Nanobody substitutions against a Planctomycetes receiver domain

A tryptophan on the target's first strand was the landmark of this site, which also took in a histidine, several aliphatic side chains and charged residues on nearby helices. The target was a response regulator receiver domain protein from Planctomycetes bacterium Pan216.

Target sequence: MSHWILVVDHQPRSRHLLREELERDFHVVAPESGRAARRLLEDMIFDLAIIDMRLPDVNVPEWLDDIGDHTAFFALADEGELVSASHILLDALHYGAERVFEKNVPAHYILDSVRAYFESDCFADRQACRKVPMRFVQKHAACV

Starting nanobody: EVQLVESGGGLVQAGGSLRLSCVASGITYELYAMAWYRQPPGNERDWVATIVDPNTRYADSVKGRFTVSRDNAKNTLYLQMNSLEPEDTATYYCWDIERDIWGQGTLVTVSS

Backbone model:
């Protein structure tokens, strides 16, 4: 059974390189926009998302907070003018990223990490749960 | 300007079949990641199927009855719909996922 991966990166070259690397082993969907990616997570189940922390059309921290632990994700970041890649990636870990990468790493390094993740106990535990698309997840604020 | 145009909708009796087409007009480009959605009357748009060549994924309500496919030489996406039920009545849309472009839809009506 081959896994489904959502790749969210607005920069065409990096998105294309990552898709090419991953699609040999996995089913990859790589929308050009964050808006399309949000729709996909509302309507489909992905085994992993790989999300650029900077998207022009989506507030990524807010979106990651909405995702919570519904969909496992890896985060990508470039060095910013005001904020280093290290700070951005630490924020992604706070939002629950399974792995974080600078975007300048070779795509095969990300592929190897994806393979390792799918072999991990963490992924196996997620597979044991029944999954539904995000739009069907009931918000439950009460605890007893 | 790129447009997606659906066709093949119509009126069909329950148990029947239809084949929908979605043609990209205006340019030749790869239809790499595409989806079908449907909007039943008075309801929200629902996911039907996704194709990331050659891989496909279906909503549970249509598994085994619907087949998505494509012909890259013709820039055309297809949805073969078999064993149609009245619940399949909807306007069907194709979506170019990567470019975030939608067609205008084609109406399918399934009578009992």
């Amino acid at each position: 059974m081959s896994h489904w991966i959502l790749v969210v990166d607005h920069q065409p070259r990096s998105r294309h390189l990552l898709r090419e690397e991953l699609e040999r082993d996995f089913h990859v969907v790589a929308p050009e926009s964050g808006r399309a990616a949000r729709r996909l997570l509302e309507d489909m189940i992905f085994d992993l998302a790989i999300i650029d922390m900077r998207l022009p059309d989506v507030n990524v921290p807010e979106w990651l907070d909405d995702i919570g632990d519904h969909t496992a994700f890896f985060a990508l970041a470039d060095e910013g003018e005001l904020v280093s890649a290290s700070h951005i990636l630490l924020d992604a870990l706070h939002y629950g990223a399974e792995r974080v990468f600078e975007k300048n790493v070779p795509a095969h390094y990300i592929l190897d990490s994806v393979r390792a993740y799918f072999e991990s106990d963490c992924f196996a535990d997620r597979q044991a749960c029944r999954k539904v698309p995000m739009r069907f997840v009931q918000k439950h604020a009460a605890c007893v | 300007e790129v447009q997606l145009v659906e066709s093949g909708g119509g009126l069909v009796q329950a148990g029947g079949s239809l084949r929908l087409s979605c043609v990209a007009s205006g340019i030749t480009y790869e239809l790499y990641a595409m989806a079908w959605y449907r909007q039943p009357p008075g309801n929200e748009r629902d996911w039907v199927a996704t194709i990331v060549d050659p891989n496909t994924r279906y909503a549970d309500s249509v598994k085994g009855r619907f087949t998505v496919s494509r012909d890259n030489a013709k820039n055309t996406l297809y949805l073969q719909m078999n064993s149609l039920e009245p619940e399949d009545t909807a306007t069907y849309y194709c979506w170019d996922i990567e470019r975030d472009i939608w067609g205008q839809g084609t109406l399918v009506t399934v009578s009992s």

Nothing was measured in a lab, so every structure and outcome here was a computed prediction. Numbering is sequential along each chain and follows no antibody scheme. Each trial made substitutions in the incumbent, the best design up to that point, and was compared with it.

Trial 1. Y32W and W95E went in together. In CDR1, Y32 had rested against target R19 and hydrogen-bonded to E23, while W95 in CDR3 had lain against target A36, R39 and L40. The pair was classed as affinity-reducing in the prediction. No reliable pose emerged. Losing the tyrosine hydroxyl or putting a charge on a largely nonpolar patch could each have been responsible.

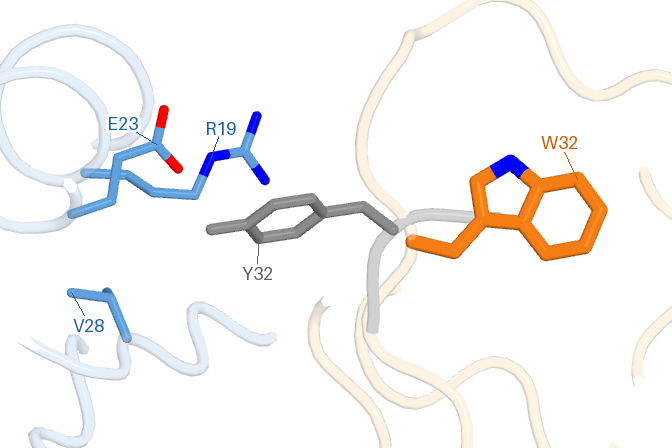
Y32W overlaid on the earlier pose near target R19 and E23, with the old side chain gray, the new one orange and target residues blue. Each close-up shows one of several predicted models, with close polar atoms joined by dashes; some don't hold up in repeat predictions, and the text doesn't count them.

Trial 2. D100Q changed a CDR3 aspartate that had formed a salt bridge with target R35 and touched A36. What followed for predicted binding was impairment. The variant could not be placed with confidence, plausibly because a neutral amide cannot replace the charge pairing.

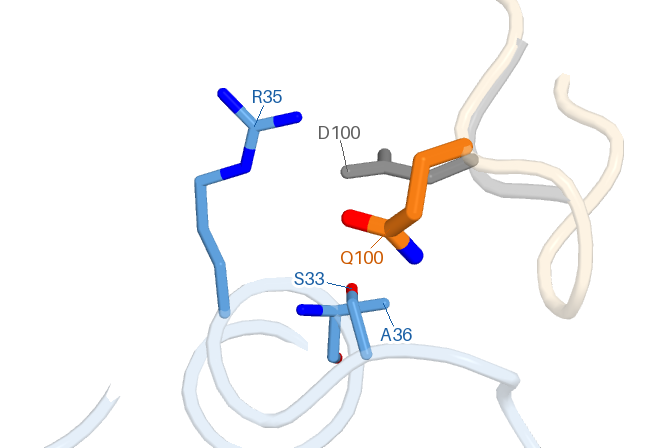
D100Q overlaid on the earlier pose near target R35 and A36.

Trial 3. D53R was tried at a CDR2 position with no consistent target contact. Modelled binding held about steady. The arginine found no lasting partner either, which probably explained why reversing the charge mattered so little. The incumbent stayed.

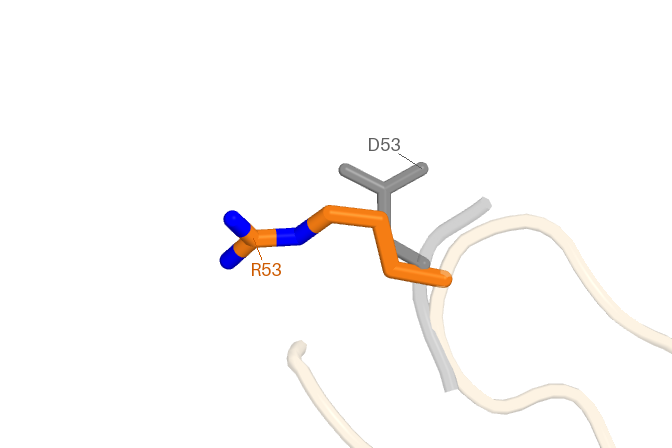
D53R, with no target residue close enough to draw.

Trial 4. E98Q and D100E altered both ends of a short CDR3 stretch. E98 had paired with target R19, leaned on A30 and P31, and made a backbone hydrogen bond with E32; D100 had paired with target R35. Grafting these onto the incumbent loosened its predicted grip. The pose became uncertain. One substitution removed a charge and the other lengthened an acid, and their effects could not be separated.

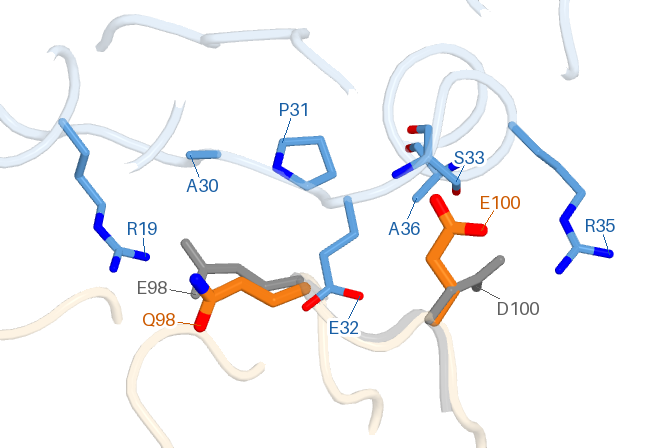
E98Q and D100E overlaid on the earlier pose near target R19, E32 and R35.

Trial 5. Y32W was combined with D100T, replacing the tyrosine beside target R19 and E23 and the aspartate beside R35 and A36. This binder was expected to bind less avidly than the incumbent. It had no dependable pose. The missing charge at 100 might have been enough, leaving the tryptophan's role unclear.

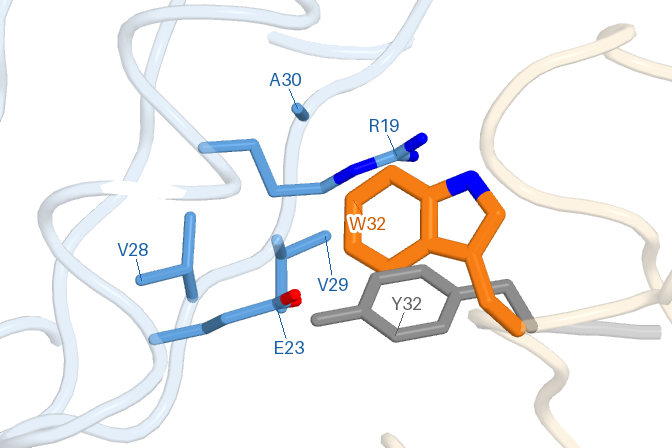
Y32W overlaid on the earlier pose near target R19, E23 and V28.

Trial 6. D100R reversed the charge that had paired with target R35. Compared with the incumbent, it was predicted to reduce affinity. No convincing complex resulted, as might be expected when one arginine faces another.

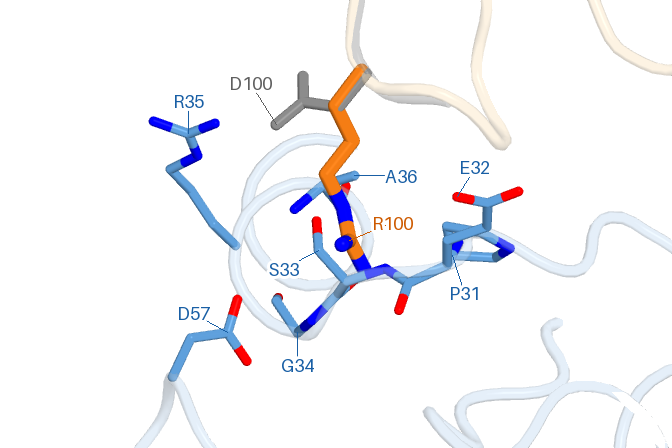
D100R overlaid on the earlier pose near target E32, R35 and A36.

Trial 7. D100P put a proline where the aspartate had met target R35 and A36. Its computed classification was affinity-reducing, and the pose was again unresolved. Proline constrains the backbone, but the simplest reading was one shared with glutamine, threonine and arginine: none offered R35 a carboxylate.

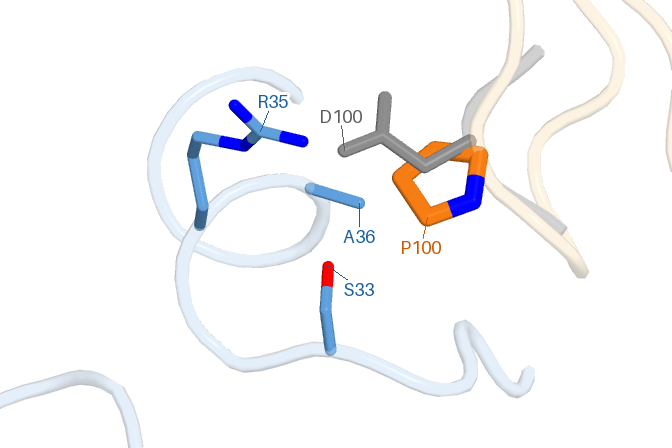
D100P overlaid on the earlier pose near target S33, R35 and A36.

Trial 8. E98D shortened the acid that had reached target R19, A30 and P31, with its backbone bonded to E32. The predicted result was a large enhancement, and this became the incumbent. D98 kept the salt bridge and backbone bond but gave up the packing on A30 and P31. A shorter, less flexible side chain may have held the same charge pair at lower cost, though the contacts alone did not explain the gain.

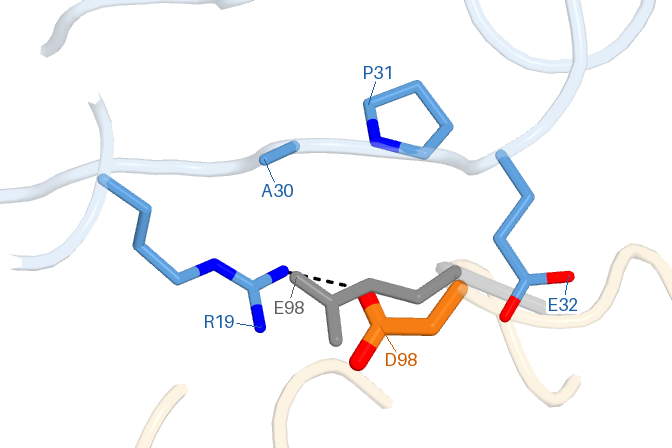
E98D beside target R19, A30, P31 and E32.

Trial 9. D53R was tried on the D98 background, where D53 still had no regular partner on the target. Binding was roughly unchanged, per the model. R53 also made no stable contact, and it was not kept.

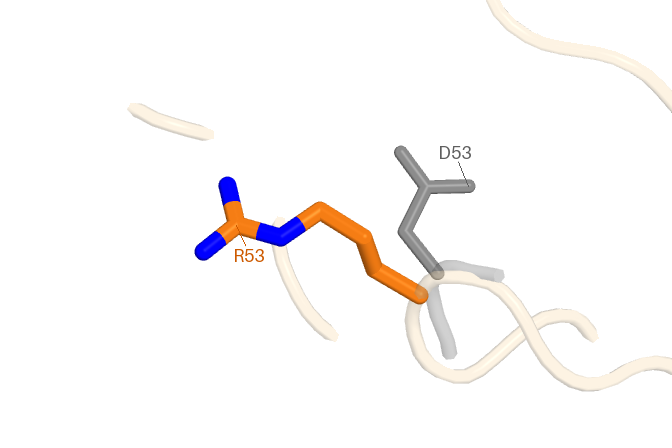
D53R, with no target residue within drawing range.

Trial 10. T50Y enlarged a CDR2 residue that had sat against target M44. Adding it to the incumbent greatly loosened the modelled grip. No trustworthy pose was found, suggesting that a ring was hard to accommodate where threonine had fitted.

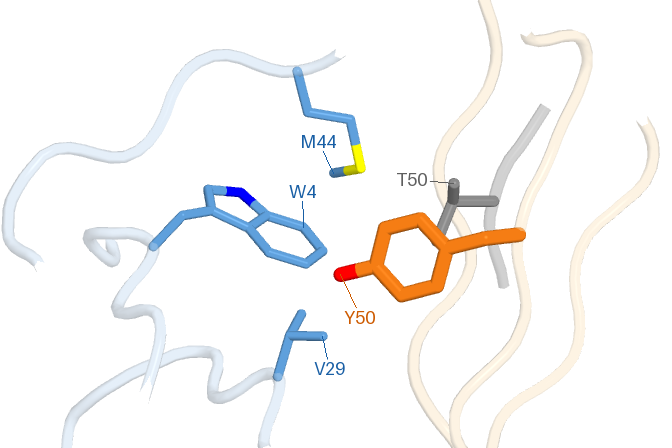
T50Y near target W4, V29 and M44.

Trial 11. P54T and R57K in CDR2 came with R99K in CDR3. P54 had made no consistent contact, R57 had lain against target W4 and M44 while hydrogen-bonding to the I45 backbone, and R99 had only grazed target E32. This binder was expected to bind more avidly, and all three substitutions were carried forward. Both lysines kept the arginines' contacts, T54 had no settled partner, and binder I97 gained packing on target V29. Removing the proline may have relaxed CDR2, but no single substitution could be credited.

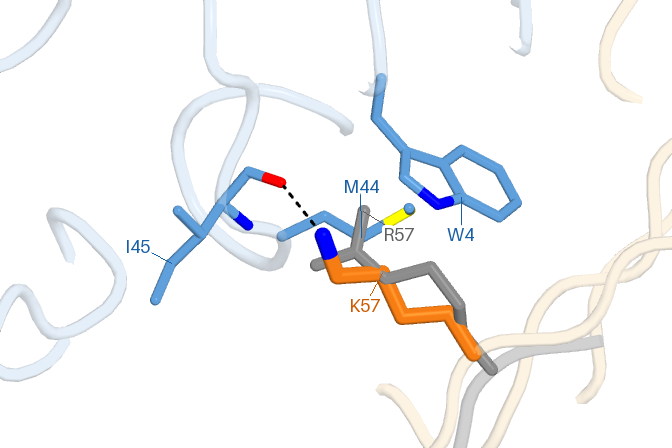
R57K beside target W4, M44 and I45.

Trial 12. D98E restored the longer acid at the position that paired with target R19 and bonded to the E32 backbone. Relative to the incumbent, it was predicted to reduce affinity. E98 kept both interactions, regained packing on target A30 and P31, and added a hydrogen bond to the A30 backbone. More contacts did not mean a better design here: aspartate was favored on both backgrounds, perhaps for its geometry.

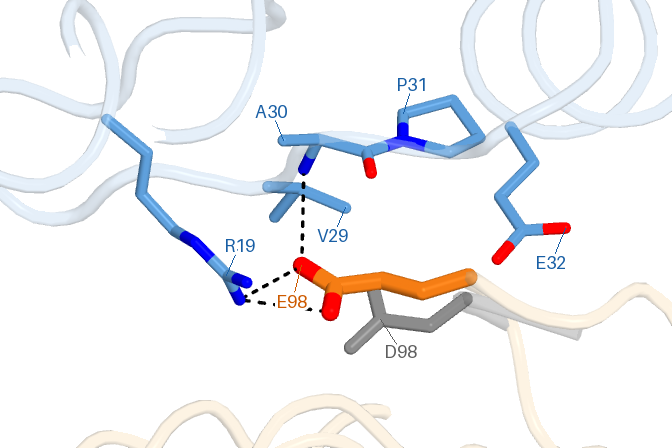
D98E beside target R19, A30, P31 and E32.

Trial 13. D53R was tried with T54 now next door and D53 still lacking a steady target contact. It was classed as affinity-enhancing in the prediction and joined the incumbent. R53 formed a salt bridge with target E23, and binder K99 settled against target E32. The trial 11 substitutions, possibly the loss of the neighboring proline, seemed to have brought E23 within the arginine's reach.

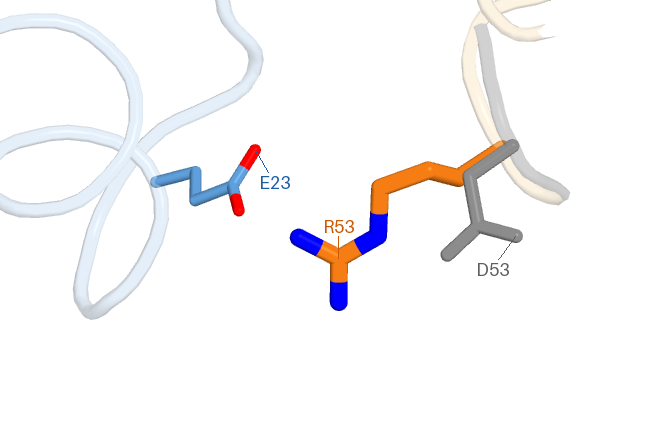
D53R beside target E23.

Trial 14. Y32W, T50Y and N55Q were made together. Y32 had engaged target R19 and E23, T50 had touched M44, and N55 in CDR2 had packed against and hydrogen-bonded to target H27. What followed was a large impairment of predicted binding. W32 made no lasting contact, Y50 lay on target W4 and M44, and Q55 touched W4 and H27 without the hydrogen bond. Binder E44 also lost a salt bridge with target R135. The added bulk may have shifted the nanobody, in keeping with T50Y alone, though the others could have contributed.

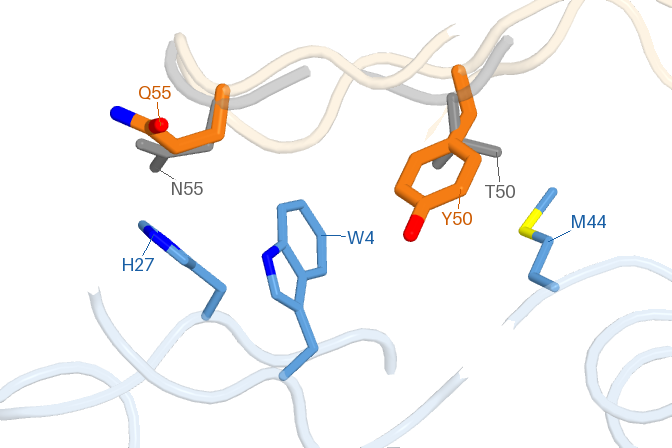
N55Q and T50Y beside target W4, H27 and M44.

Trial 15. Y32W was tried with W95R and I97F. Y32 had contacted target R19 and E23, W95 had covered A36, R39 and L40, and I97 in CDR3 had nestled against target V29 and L40. Modelled binding dropped sharply, and no credible pose remained. An arginine near target R39 and a ring in the isoleucine's space were both plausible causes, and W32 could not be ruled out.

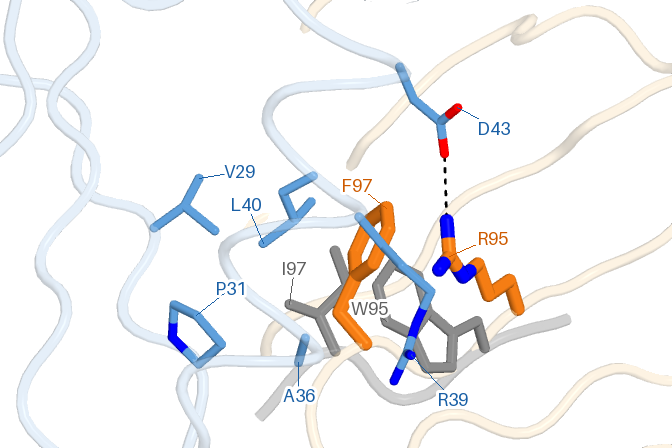
W95R and I97F near target V29, A36, R39 and L40.

Trial 16. V52A and N55G trimmed CDR2, where V52 had packed on target W4 and N55 had hydrogen-bonded to H27. Grafting them onto the incumbent improved its predicted grip, and both were kept. A52 still met W4, while G55 only brushed W4 and H27. Binder R53 and T54 now packed against target E23, and T54 made a backbone hydrogen bond with H27. The smaller pair probably let the loop settle closer, though neither was tested alone.

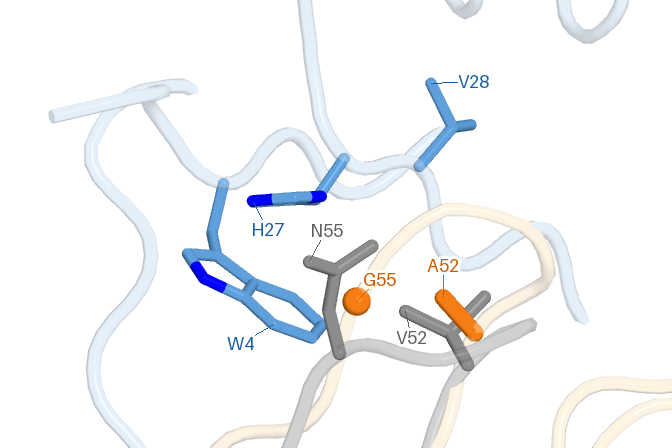
V52A and N55G beside target W4, H27 and V28.

Trial 17. T54S and W95F each removed some bulk. T54 had leaned on target E23 and hydrogen-bonded to H27, and W95 had spanned target A36, R39 and L40. The variant was expected to bind less avidly than the incumbent. S54 kept the H27 bonds but lost the E23 packing, and F95 left L40 and only skimmed A36 and R39. Binder R53 gained a salt bridge with target E20, while binder R45 lost a backbone hydrogen bond with target R135. Thinner packing at either position could have accounted for the decline.

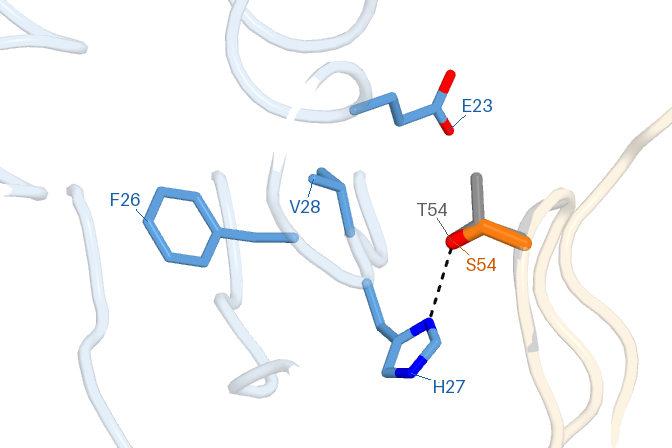
T54S beside target E23, F26 and H27.

The best design overall came from trial 16 and carried V52A, D53R, P54T, N55G, R57K, E98D and R99K. It had a confidently modelled interface and was predicted to bind far better than the starting nanobody.

Final sequence: EVQLVESGGGLVQAGGSLRLSCVASGITYELYAMAWYRQPPGNERDWVATIARTGTKYADSVKGRFTVSRDNAKNTLYLQMNSLEPEDTATYYCWDIDKDIWGQGTLVTVSS

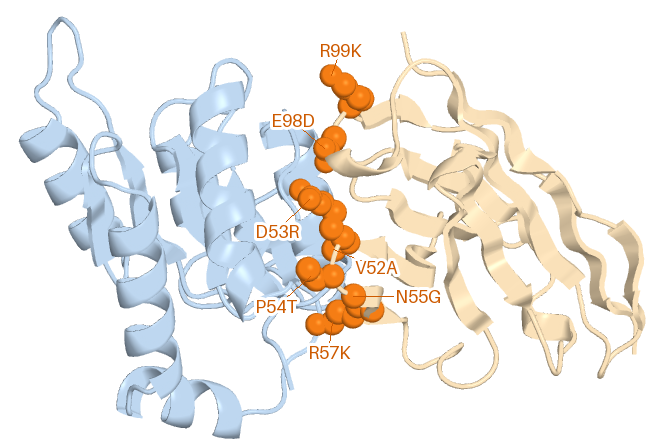
The final complex, with the target pale blue, the binder pale orange and side chains that differ from the start as orange spheres.

For this target, the predictions favored a CDR3 with aspartates at 98 and 100, facing target R19 and R35, and K99 between them pairing with target E32. Binder W95 and I97 supplied broad aromatic and branched aliphatic cover for target V29, P31, A36, R39 and L40, although neither was varied alone.

In CDR2, they favored compact residues at 50, 52 and 55 around target M44, W4 and H27. An arginine at 53 helped only once it could reach target E23, while T54 bonded to target H27 and K57 to the I45 backbone. The framework also took part, with binder Y37, W47 and W102 against target R39, D43 and M44, and binder E44 and R45 at target R135.

The predictions argued against removing the charge at 100, lengthening the acid at 98 and putting tyrosine at 50. Every variant carrying Y32W or a replacement for W95 also fared worse, but always alongside other substitutions, so those cautions were less certain.